Target, a DUF3805 domain-containing protein from Flavobacterium (possibly a single domain of it): MEIEIVKDNLKKNWNINPYEFWIPLLGEPTENTIYFDSENFENEFGYEKLNRILLEVIIGEIYSFNEAREENVYSQISIREYASLGIFFTNENADWVIYQTHEETIAFAGEKIIAKIKLEWKNWKEKANPWEV

Starting binder, a nanobody: QVKLEESGGGLVQAGGSLRLSCAASGRTDSIEFMGWFRQTPGKERELVAAIEWGGGDTHYADSVKGRFTISRDNAKSTVYLQMNSLKPEDTAVYYCAARLFLVKDDYWGPGTQVTVSS

Computed backbone of the complex, before any changes:
């Protein structure tokens, strides 16, 4: 079943259980993940740019999973606002992830999506690391 | 959620040393960073030192480099700040803070006063 394969790949690639808050293993590489305050992301980067990047980068079907255990499949998505109920988006291979958390953050995994965000958001580093060290 | 408790503050003469401790309890498996901030009256809190929980990388404000050392004991979920060569300018309330992965707001301890007399 395609949904079960997607969940297996999320666990394998990212240690994600898509119905729970994401906690990566200690010592796992986090170089292919970043996250931001959702309000800063919305106000300073914006969902219009994100959705354009998604059209450029995403190929194939998109799967979503939320904390209410709802599962959906899409040919394309448009993220327009933060989600107070945590929701993951990914593809069959789980080679990229978007996670809108219930903690008012948005997280990204996968080199292509992250590279595009960094390119188009000049001060992304300050926004991804609020302690400015 | 995480609860933080500081200890080790006090009064010390310039040139002296103090060691601060901060014990974390609760959801400590989500900790990404722990660190120390300080605040003087009328000013905003400033980062003093931070330590990455998983990898142990450390970061320091320029004003304390070479004098302060942050360290951790993961088994006790505790972070330490060794403060050497203290100056009157280091006088502040020192707050322990924790940043949890994917959580917007940081967690803060109640703070501990450090006073450096000339």
């Amino acid at each position: 079943m395609e949904i079960e394969i997607v969940k297996d790949n999320l666990k394998k690639n990212w240690n994600i259980n898509p119905y729970e808050f994401w906690i990566p293993l200690l010592g796992e590489p986090t170089e292919n993940t970043i996250y931001f305050d959702s309000e800063n992301f919305e106000n300073e980067f914006g969902y219009e740019k994100l959705n354009r990047i998604l059209l450029e980068v995403i190929i194939g079907e998109i799967y979503s999973f939320n904390e209410a255990r709802e599962e959906n499949v899409y040919s394309q998505i448009s993220i327009r606002e933060y989600a107070s109920l945590g929701i993951f988006f990914t593809n069959e291979n789980a080679d990229w992830v978007i996670y809108q958390t219930h903690e008012e953050t948005i997280a990204f995994a996968g080199e292509k999506i992250i590279a595009k965000i960094k390119l188009e958001w000049k001060n992304w580093k300050e926004k991804a690391n609020p302690w400015e060290v | 959620q995480v609860k933080l408790e500081e200890s080790g503050g006090g009064l010390v003469q310039a040139g002296g040393s103090l060691r601060l401790s901060c014990a974390a309890s609760g959801r400590t498996d989500s900790i990404e960073f722990m660190g120390w901030f300080r605040q003087t009256p009328g000013k905003e809190r400033e980062l003093v030192a931070a330590i990455e929980w998983g990898g142990g990388d450390t970061h320091y404000a320029d004003s304390v480099k070479g004098r302060f050392t942050i360290s951790r004991d993961n088994a006790k979920s505790t972070v330490y700040l060794q403060m050497n060569s203290l100056k009157p300018e280091d006088t502040a309330v020192y707050y322990c803070a924790a940043r949890l992965f994917l959580v917007k707001d940081d967690y803060w301890g109640p703070g501990t006063q450090v006073t450096v007399s000339s």

The site on the target combines strand residues, including Y35, D37, Y99, T101 and E104, with loop residues, including F21, W22, P24, E103 and W131. It offers both aromatic surfaces and acidic side chains, and the binder meets it mostly through CDR3.

Residues are numbered sequentially along each chain, without an antibody numbering scheme. All structures and binding effects here are computed, and none has been tested by experiment. Each mutant is made from, and compared with, the best design so far, called the incumbent.

## Mutant 1: D106L

Problem. Binder D106, in CDR3, hydrogen-bonds to target W131 and packs against it. Is the interaction likely to be reinforced by D106L?

Solution. No, it is likely to be severely undermined, and the model finds no reliable binding pose. Leucine can pack against a ring but cannot form the hydrogen bond, which may be needed to hold W131 in place.

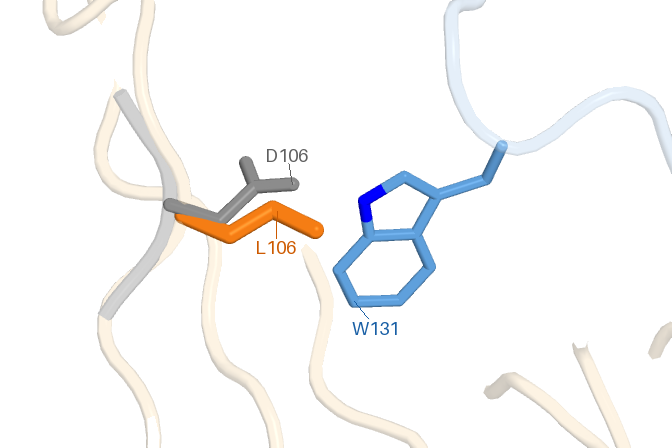
D106L is overlaid on the incumbent's pose near W131, with the old side chain gray, the new one orange and target residues blue. Dashes in these pictures mark polar contacts in a single prediction; the discussion ignores those that don't recur across predictions.

## Mutant 2: G54E

Problem. Binder G54, in CDR2, only grazes target L26. Is the G54E mutant predicted to be a stronger or weaker binder than the incumbent?

Solution. Much weaker, with no dependable pose. So slight a contact does not explain this. The loop may need glycine's backbone freedom, or the acidic target may repel an added negative charge.

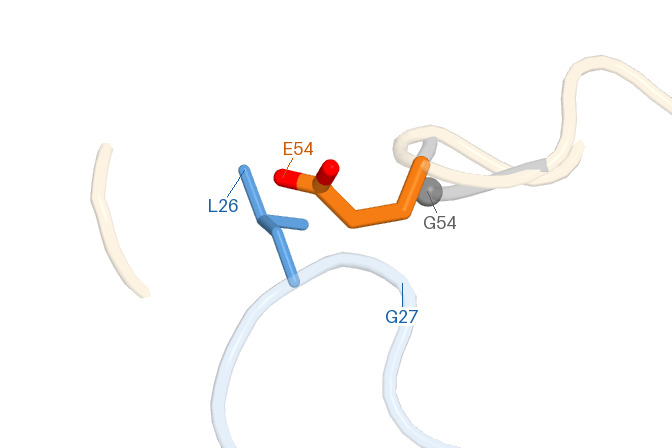
G54E is overlaid on the incumbent's pose beside target L26 and G27.

## Mutant 3: F33L and L102G

Problem. Binder F33, in CDR1, rests against target W131. Binder L102, in CDR3, nestles among target F21, W22, Y35, Y99 and T101, with a backbone hydrogen bond to T105. Should we expect tighter or looser binding after F33L and L102G?

Solution. Far looser, in a prediction that settles on no clear pose. Both replacements remove hydrophobic surface, and this mutant cannot separate their effects.

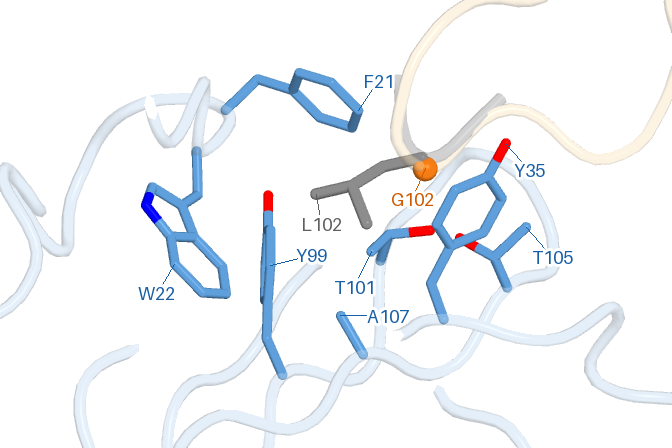
L102G is shown among target F21, W22, Y35, Y99 and T101.

## Mutant 4: A97D and A98S

Problem. At the base of CDR3, binder A97 packs against target W131, while A98 scarcely reaches it. Do A97D and A98S leave the predicted affinity intact?

Solution. No, it drops sharply, and the binder cannot be placed with confidence. Burying a charge beside the tryptophan ring is a plausible cost, though the serine may also contribute.

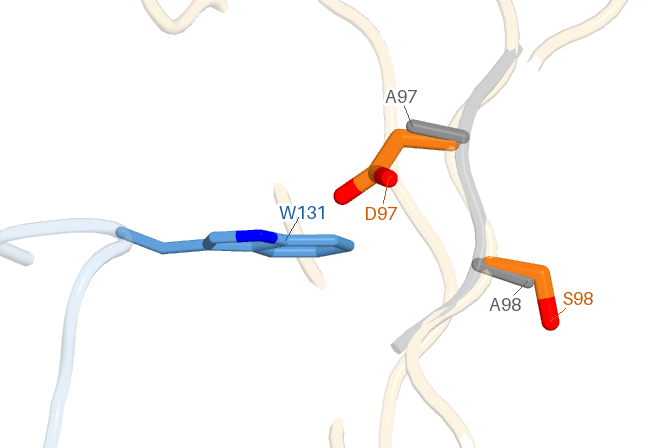
A97D and A98S are overlaid on the incumbent's pose next to target W131.

## Mutant 5: R99F and K104N

Problem. In CDR3, binder R99 hydrogen-bonds to target Y35 and lies against Y35, P130 and W131. Binder K104 contacts target D37, forms salt bridges with E39 and E104, and shares a backbone hydrogen bond with E103. Are R99F and K104N likely to reinforce the interaction?

Solution. No, they are likely to undermine it badly, and no convincing pose emerges. Two positive charges disappear from a binder facing an acidic surface. Either loss could matter.

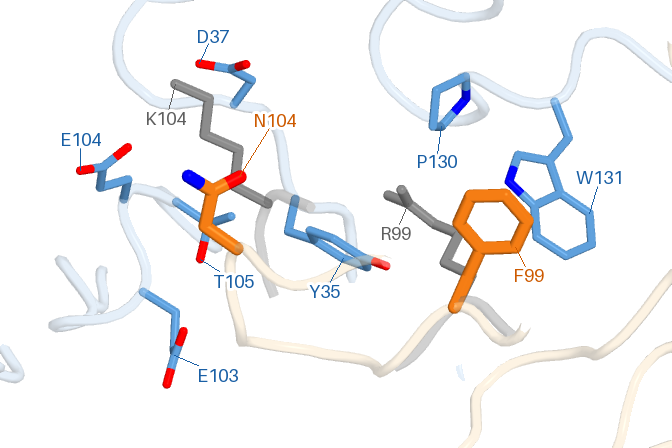
R99F and K104N are overlaid on the incumbent's pose near target Y35, D37, E104 and W131.

## Mutant 6: K104H

Problem. Now only binder K104, the partner of target D37, E39 and E104, is replaced. Is the K104H mutant expected to bind more strongly or more weakly than the incumbent?

Solution. Far more weakly, and its pose is uncertain. Histidine is shorter than lysine and mostly uncharged at neutral pH, so it probably cannot sustain the salt bridges.

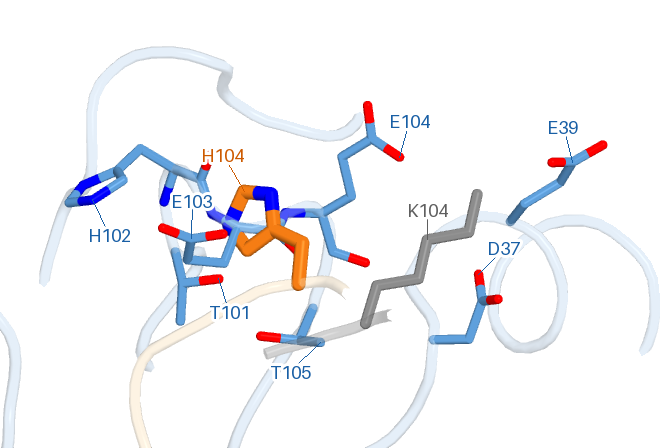
K104H is overlaid on the incumbent's pose facing target D37, E39 and E104.

## Mutant 7: V103M

Problem. Binder V103, in CDR3, packs against target E103 alone. Is modelled binding tighter or looser after V103M?

Solution. Tighter. Methionine keeps the contact with E103 and also reaches target F21, although binder R99 stops packing against target Y35. The longer, flexible side chain probably covers aromatic surface that valine leaves exposed. This mutant becomes the incumbent.

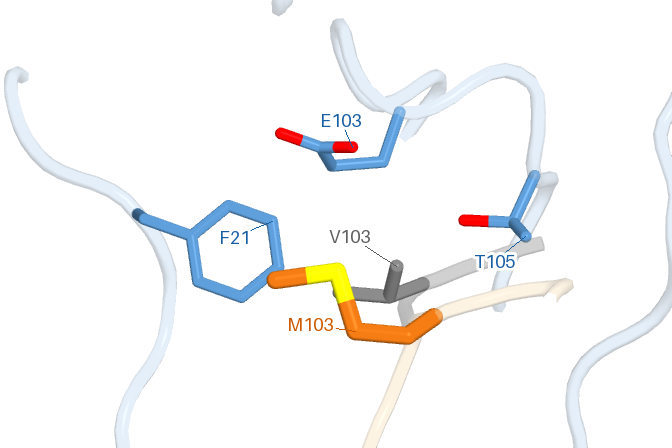
V103M is shown with target F21, E103 and T105.

## Mutant 8: L102N

Problem. Binder L102 still sits in the pocket formed by target F21, W22, Y35, Y99 and T101. Does L102N leave the computed affinity intact?

Solution. No, it falls steeply, with no trustworthy pose. Asparagine is close to leucine in size, but its polar amide is probably a poor match for these aromatic walls.

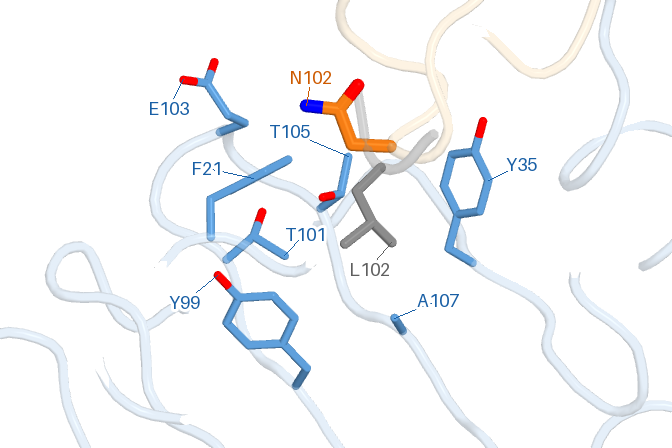
L102N is overlaid on the incumbent's pose among target F21, Y35, Y99 and T101.

## Mutant 9: L102G

Problem. Binder L102 engages the same pocket with its side chain and target T105 with its backbone. Is L102G, by itself, likely to reinforce the interaction?

Solution. No, it is likely to weaken it greatly, and the model offers no firm pose. Glycine presumably leaves the pocket empty and loosens the loop. This replacement could account for mutant 3, so the effect of F33L remains unknown.

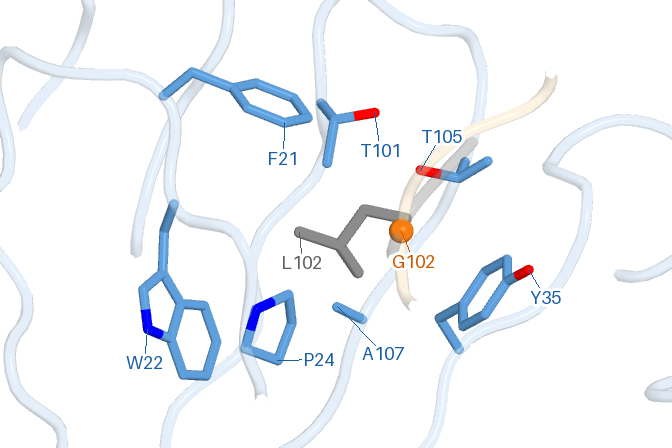
L102G is shown with target F21, W22, Y35 and T101.

## Mutant 10: G55E and F101G

Problem. Binder G55, in CDR2, has no lasting contact with the target. Binder F101, in CDR3, lies against target W22, P24, T30 and Y35. Is the mutant with G55E and F101G predicted to be stronger or weaker than the incumbent?

Solution. Much weaker, without a well-defined pose. Removing a broadly packed ring is the more obvious suspect, but an effect of the glutamate cannot be excluded.

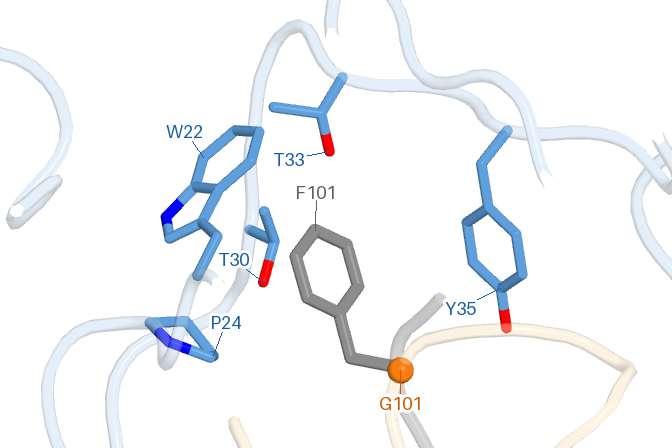
F101G is overlaid on the incumbent's pose near target W22, P24, T30 and Y35.

## Mutant 11: G35L and L102Y

Problem. Binder G35, in CDR1, just brushes target W131, and binder L102 occupies its aromatic pocket. Is binding expected to be tighter or looser after G35L and L102Y?

Solution. Far looser, and no reliable pose is found. Both replacements add bulk. Leucine may crowd W131, tyrosine may overfill the pocket, or both may happen.

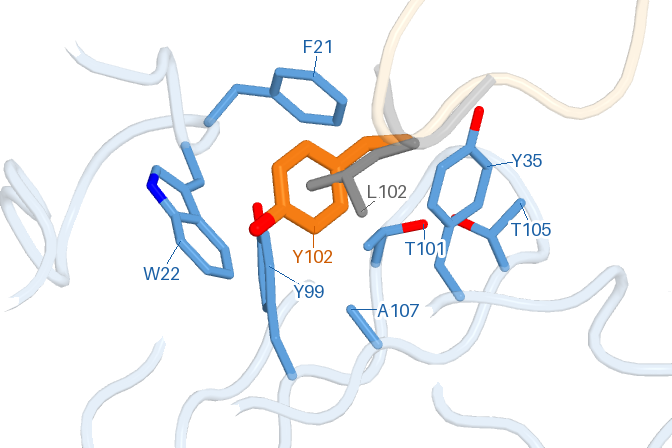
L102Y is overlaid on the incumbent's pose among target F21, W22, Y35, Y99 and T101.

## Mutant 12: R99V

Problem. In the incumbent, binder R99 packs against target P130 and W131. Does R99V leave the predicted affinity intact?

Solution. No, it drops heavily, and the pose is unresolved. Valine probably lacks the reach to lie along these residues. Like the phenylalanine in mutant 5, it also gives up arginine's charge and hydrogen-bond donors.

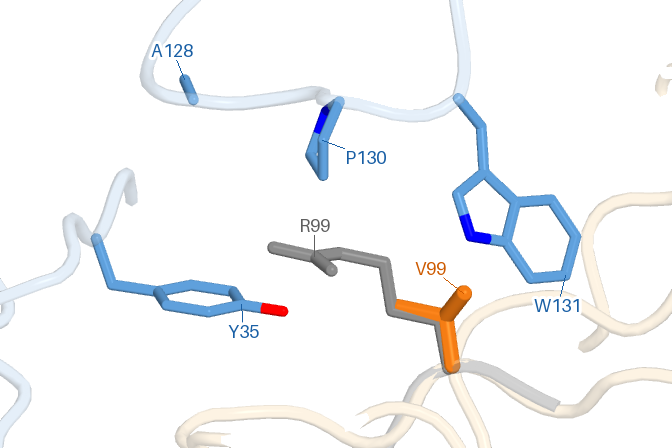
R99V is overlaid on the incumbent's pose near target Y35, P130 and W131.

## Mutant 13: H59R and L102G

Problem. Binder H59, in CDR2, touches target V133, while binder L102 fills the pocket beside target Y35 and Y99. Is the interaction likely to be reinforced by H59R together with L102G?

Solution. No, a large loss is likely, again with no credible pose. L102G alone does as much in mutant 9, so we learn only that H59R does not rescue it.

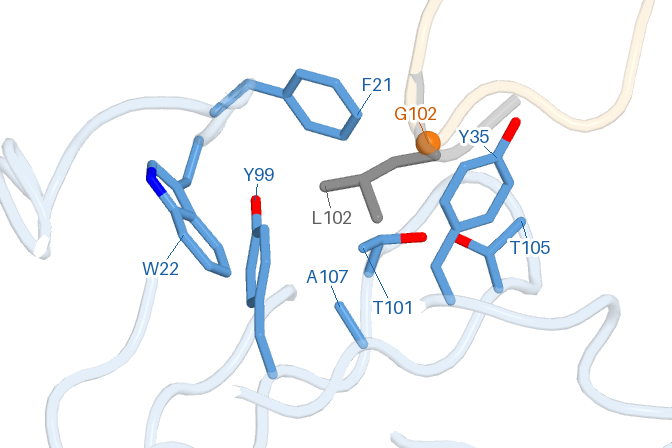
L102G is shown surrounded by target F21, W22, Y35, Y99 and T101.

## Mutant 14: F101L

Problem. Binder F101 spans target W22, P24, T30 and Y35. Is the F101L mutant a stronger or weaker binder than the incumbent in the model?

Solution. Much weaker, and it cannot be positioned reliably. Leucine is hydrophobic too, which suggests that this patch needs the breadth or flatness of an aromatic ring.

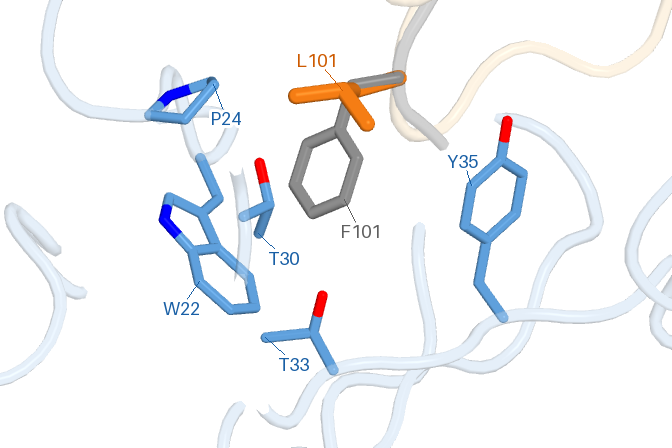
F101L is overlaid on the incumbent's pose beside target W22, P24, T30 and Y35.

## Mutant 15: K104R

Problem. In the incumbent, binder K104 forms a salt bridge with target E104. Is predicted binding tighter or looser after K104R?

Solution. Far looser, with no secure pose. Arginine keeps the positive charge, so charge alone cannot explain the preference. Taken with the histidine result, this suggests that lysine's reach and compact charged tip both matter.

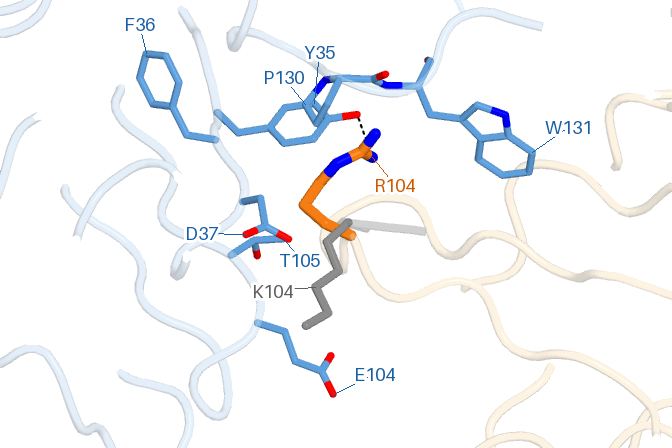
K104R is shown with target Y35, D37 and E104.

## Mutant 16: S30L and F101W

Problem. Binder S30, in CDR1, makes only glancing contact with target I23. Binder F101 covers target W22, P24, T30 and Y35. Do S30L and F101W leave the computed affinity intact?

Solution. No, it actually increases. Binder L30 packs against target F21 and I23. Binder W101 keeps the phenylalanine's contacts and adds a hydrogen bond to the backbone of target W22. Elsewhere, binder R99 gains a hydrogen bond to the backbone of target A128, while binder L102 loses touch with W22.

Both the added hydrophobic cover and the tryptophan's ring NH could help, and neither replacement is tested alone. Both are carried forward in the new incumbent.

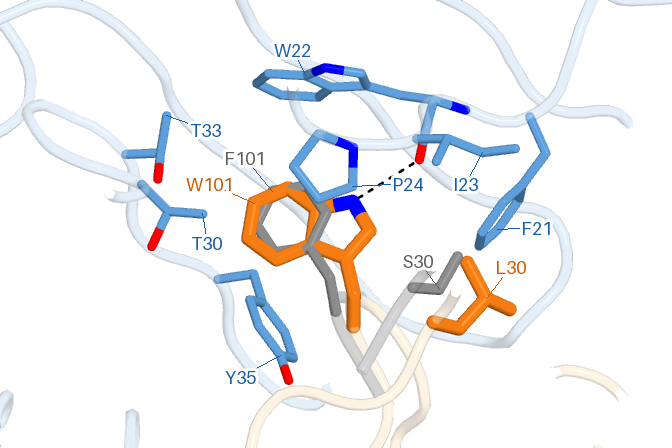
S30L and F101W are shown with target F21, W22, I23, P24 and Y35.

## Mutant 17: L30F and D106Q

Problem. Binder L30 rests on target F21 and I23, and binder D106 both packs against and hydrogen-bonds to target W131. Are L30F and D106Q likely to reinforce the interaction?

Solution. No, they are likely to undermine it greatly. F30 keeps the leucine's contacts and Q106 still touches W131, but the hydrogen bond is gone and the pose shifts. Binder F33 and H59 lose target V133, and binder R99 loses its bond to target A128. As with D106L, the missing bond to W131 is a plausible cause, though the bulkier F30 may share responsibility.

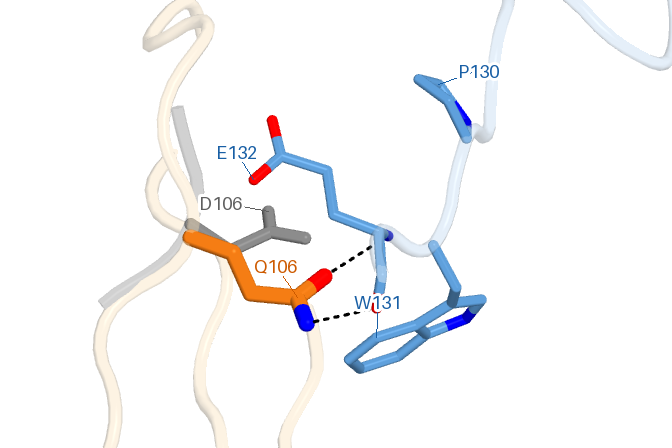
D106Q is shown beside target P130, W131 and E132.

## What the target wants

The best design is mutant 16, which carries S30L, F101W and V103M: QVKLEESGGGLVQAGGSLRLSCAASGRTDLIEFMGWFRQTPGKERELVAAIEWGGGDTHYADSVKGRFTISRDNAKSTVYLQMNSLKPEDTAVYYCAARLWLMKDDYWGPGTQVTVSS

It is predicted to bind far better than the starting nanobody, with moderate confidence in the modelled interface.

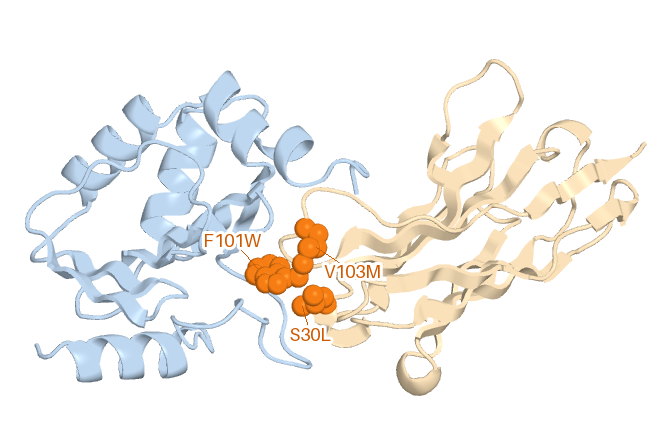
The final complex has the target in pale blue, the binder in pale orange and the side chains that differ from the start as orange spheres.

The predictions favor an interface carried by CDR3. Binder position 101 suits a broad aromatic ring against target W22, P24 and Y35, and position 102 suits leucine in the neighboring pocket. Methionine at 103 reaches target F21, as does leucine at 30, although the latter's benefit is seen only together with W101.

Around target W131, the models favor keeping binder F33, F37, A50 and A97 as a nonpolar lining, with a long arginine at 99 and a hydrogen-bonding aspartate at 106. Facing target D37 and E104, they favor lysine at binder position 104, over even arginine.

The predictions argue against shrinking the side chains at binder positions 99, 101 and 102, making 102 polar, or placing glutamate at 54. Less certainly, because the evidence comes from paired replacements, they discourage charge at 97 and extra bulk at 35 or 102. The modelled gains come from keeping the central contacts and extending hydrophobic cover over the target's loop from F21 to P24.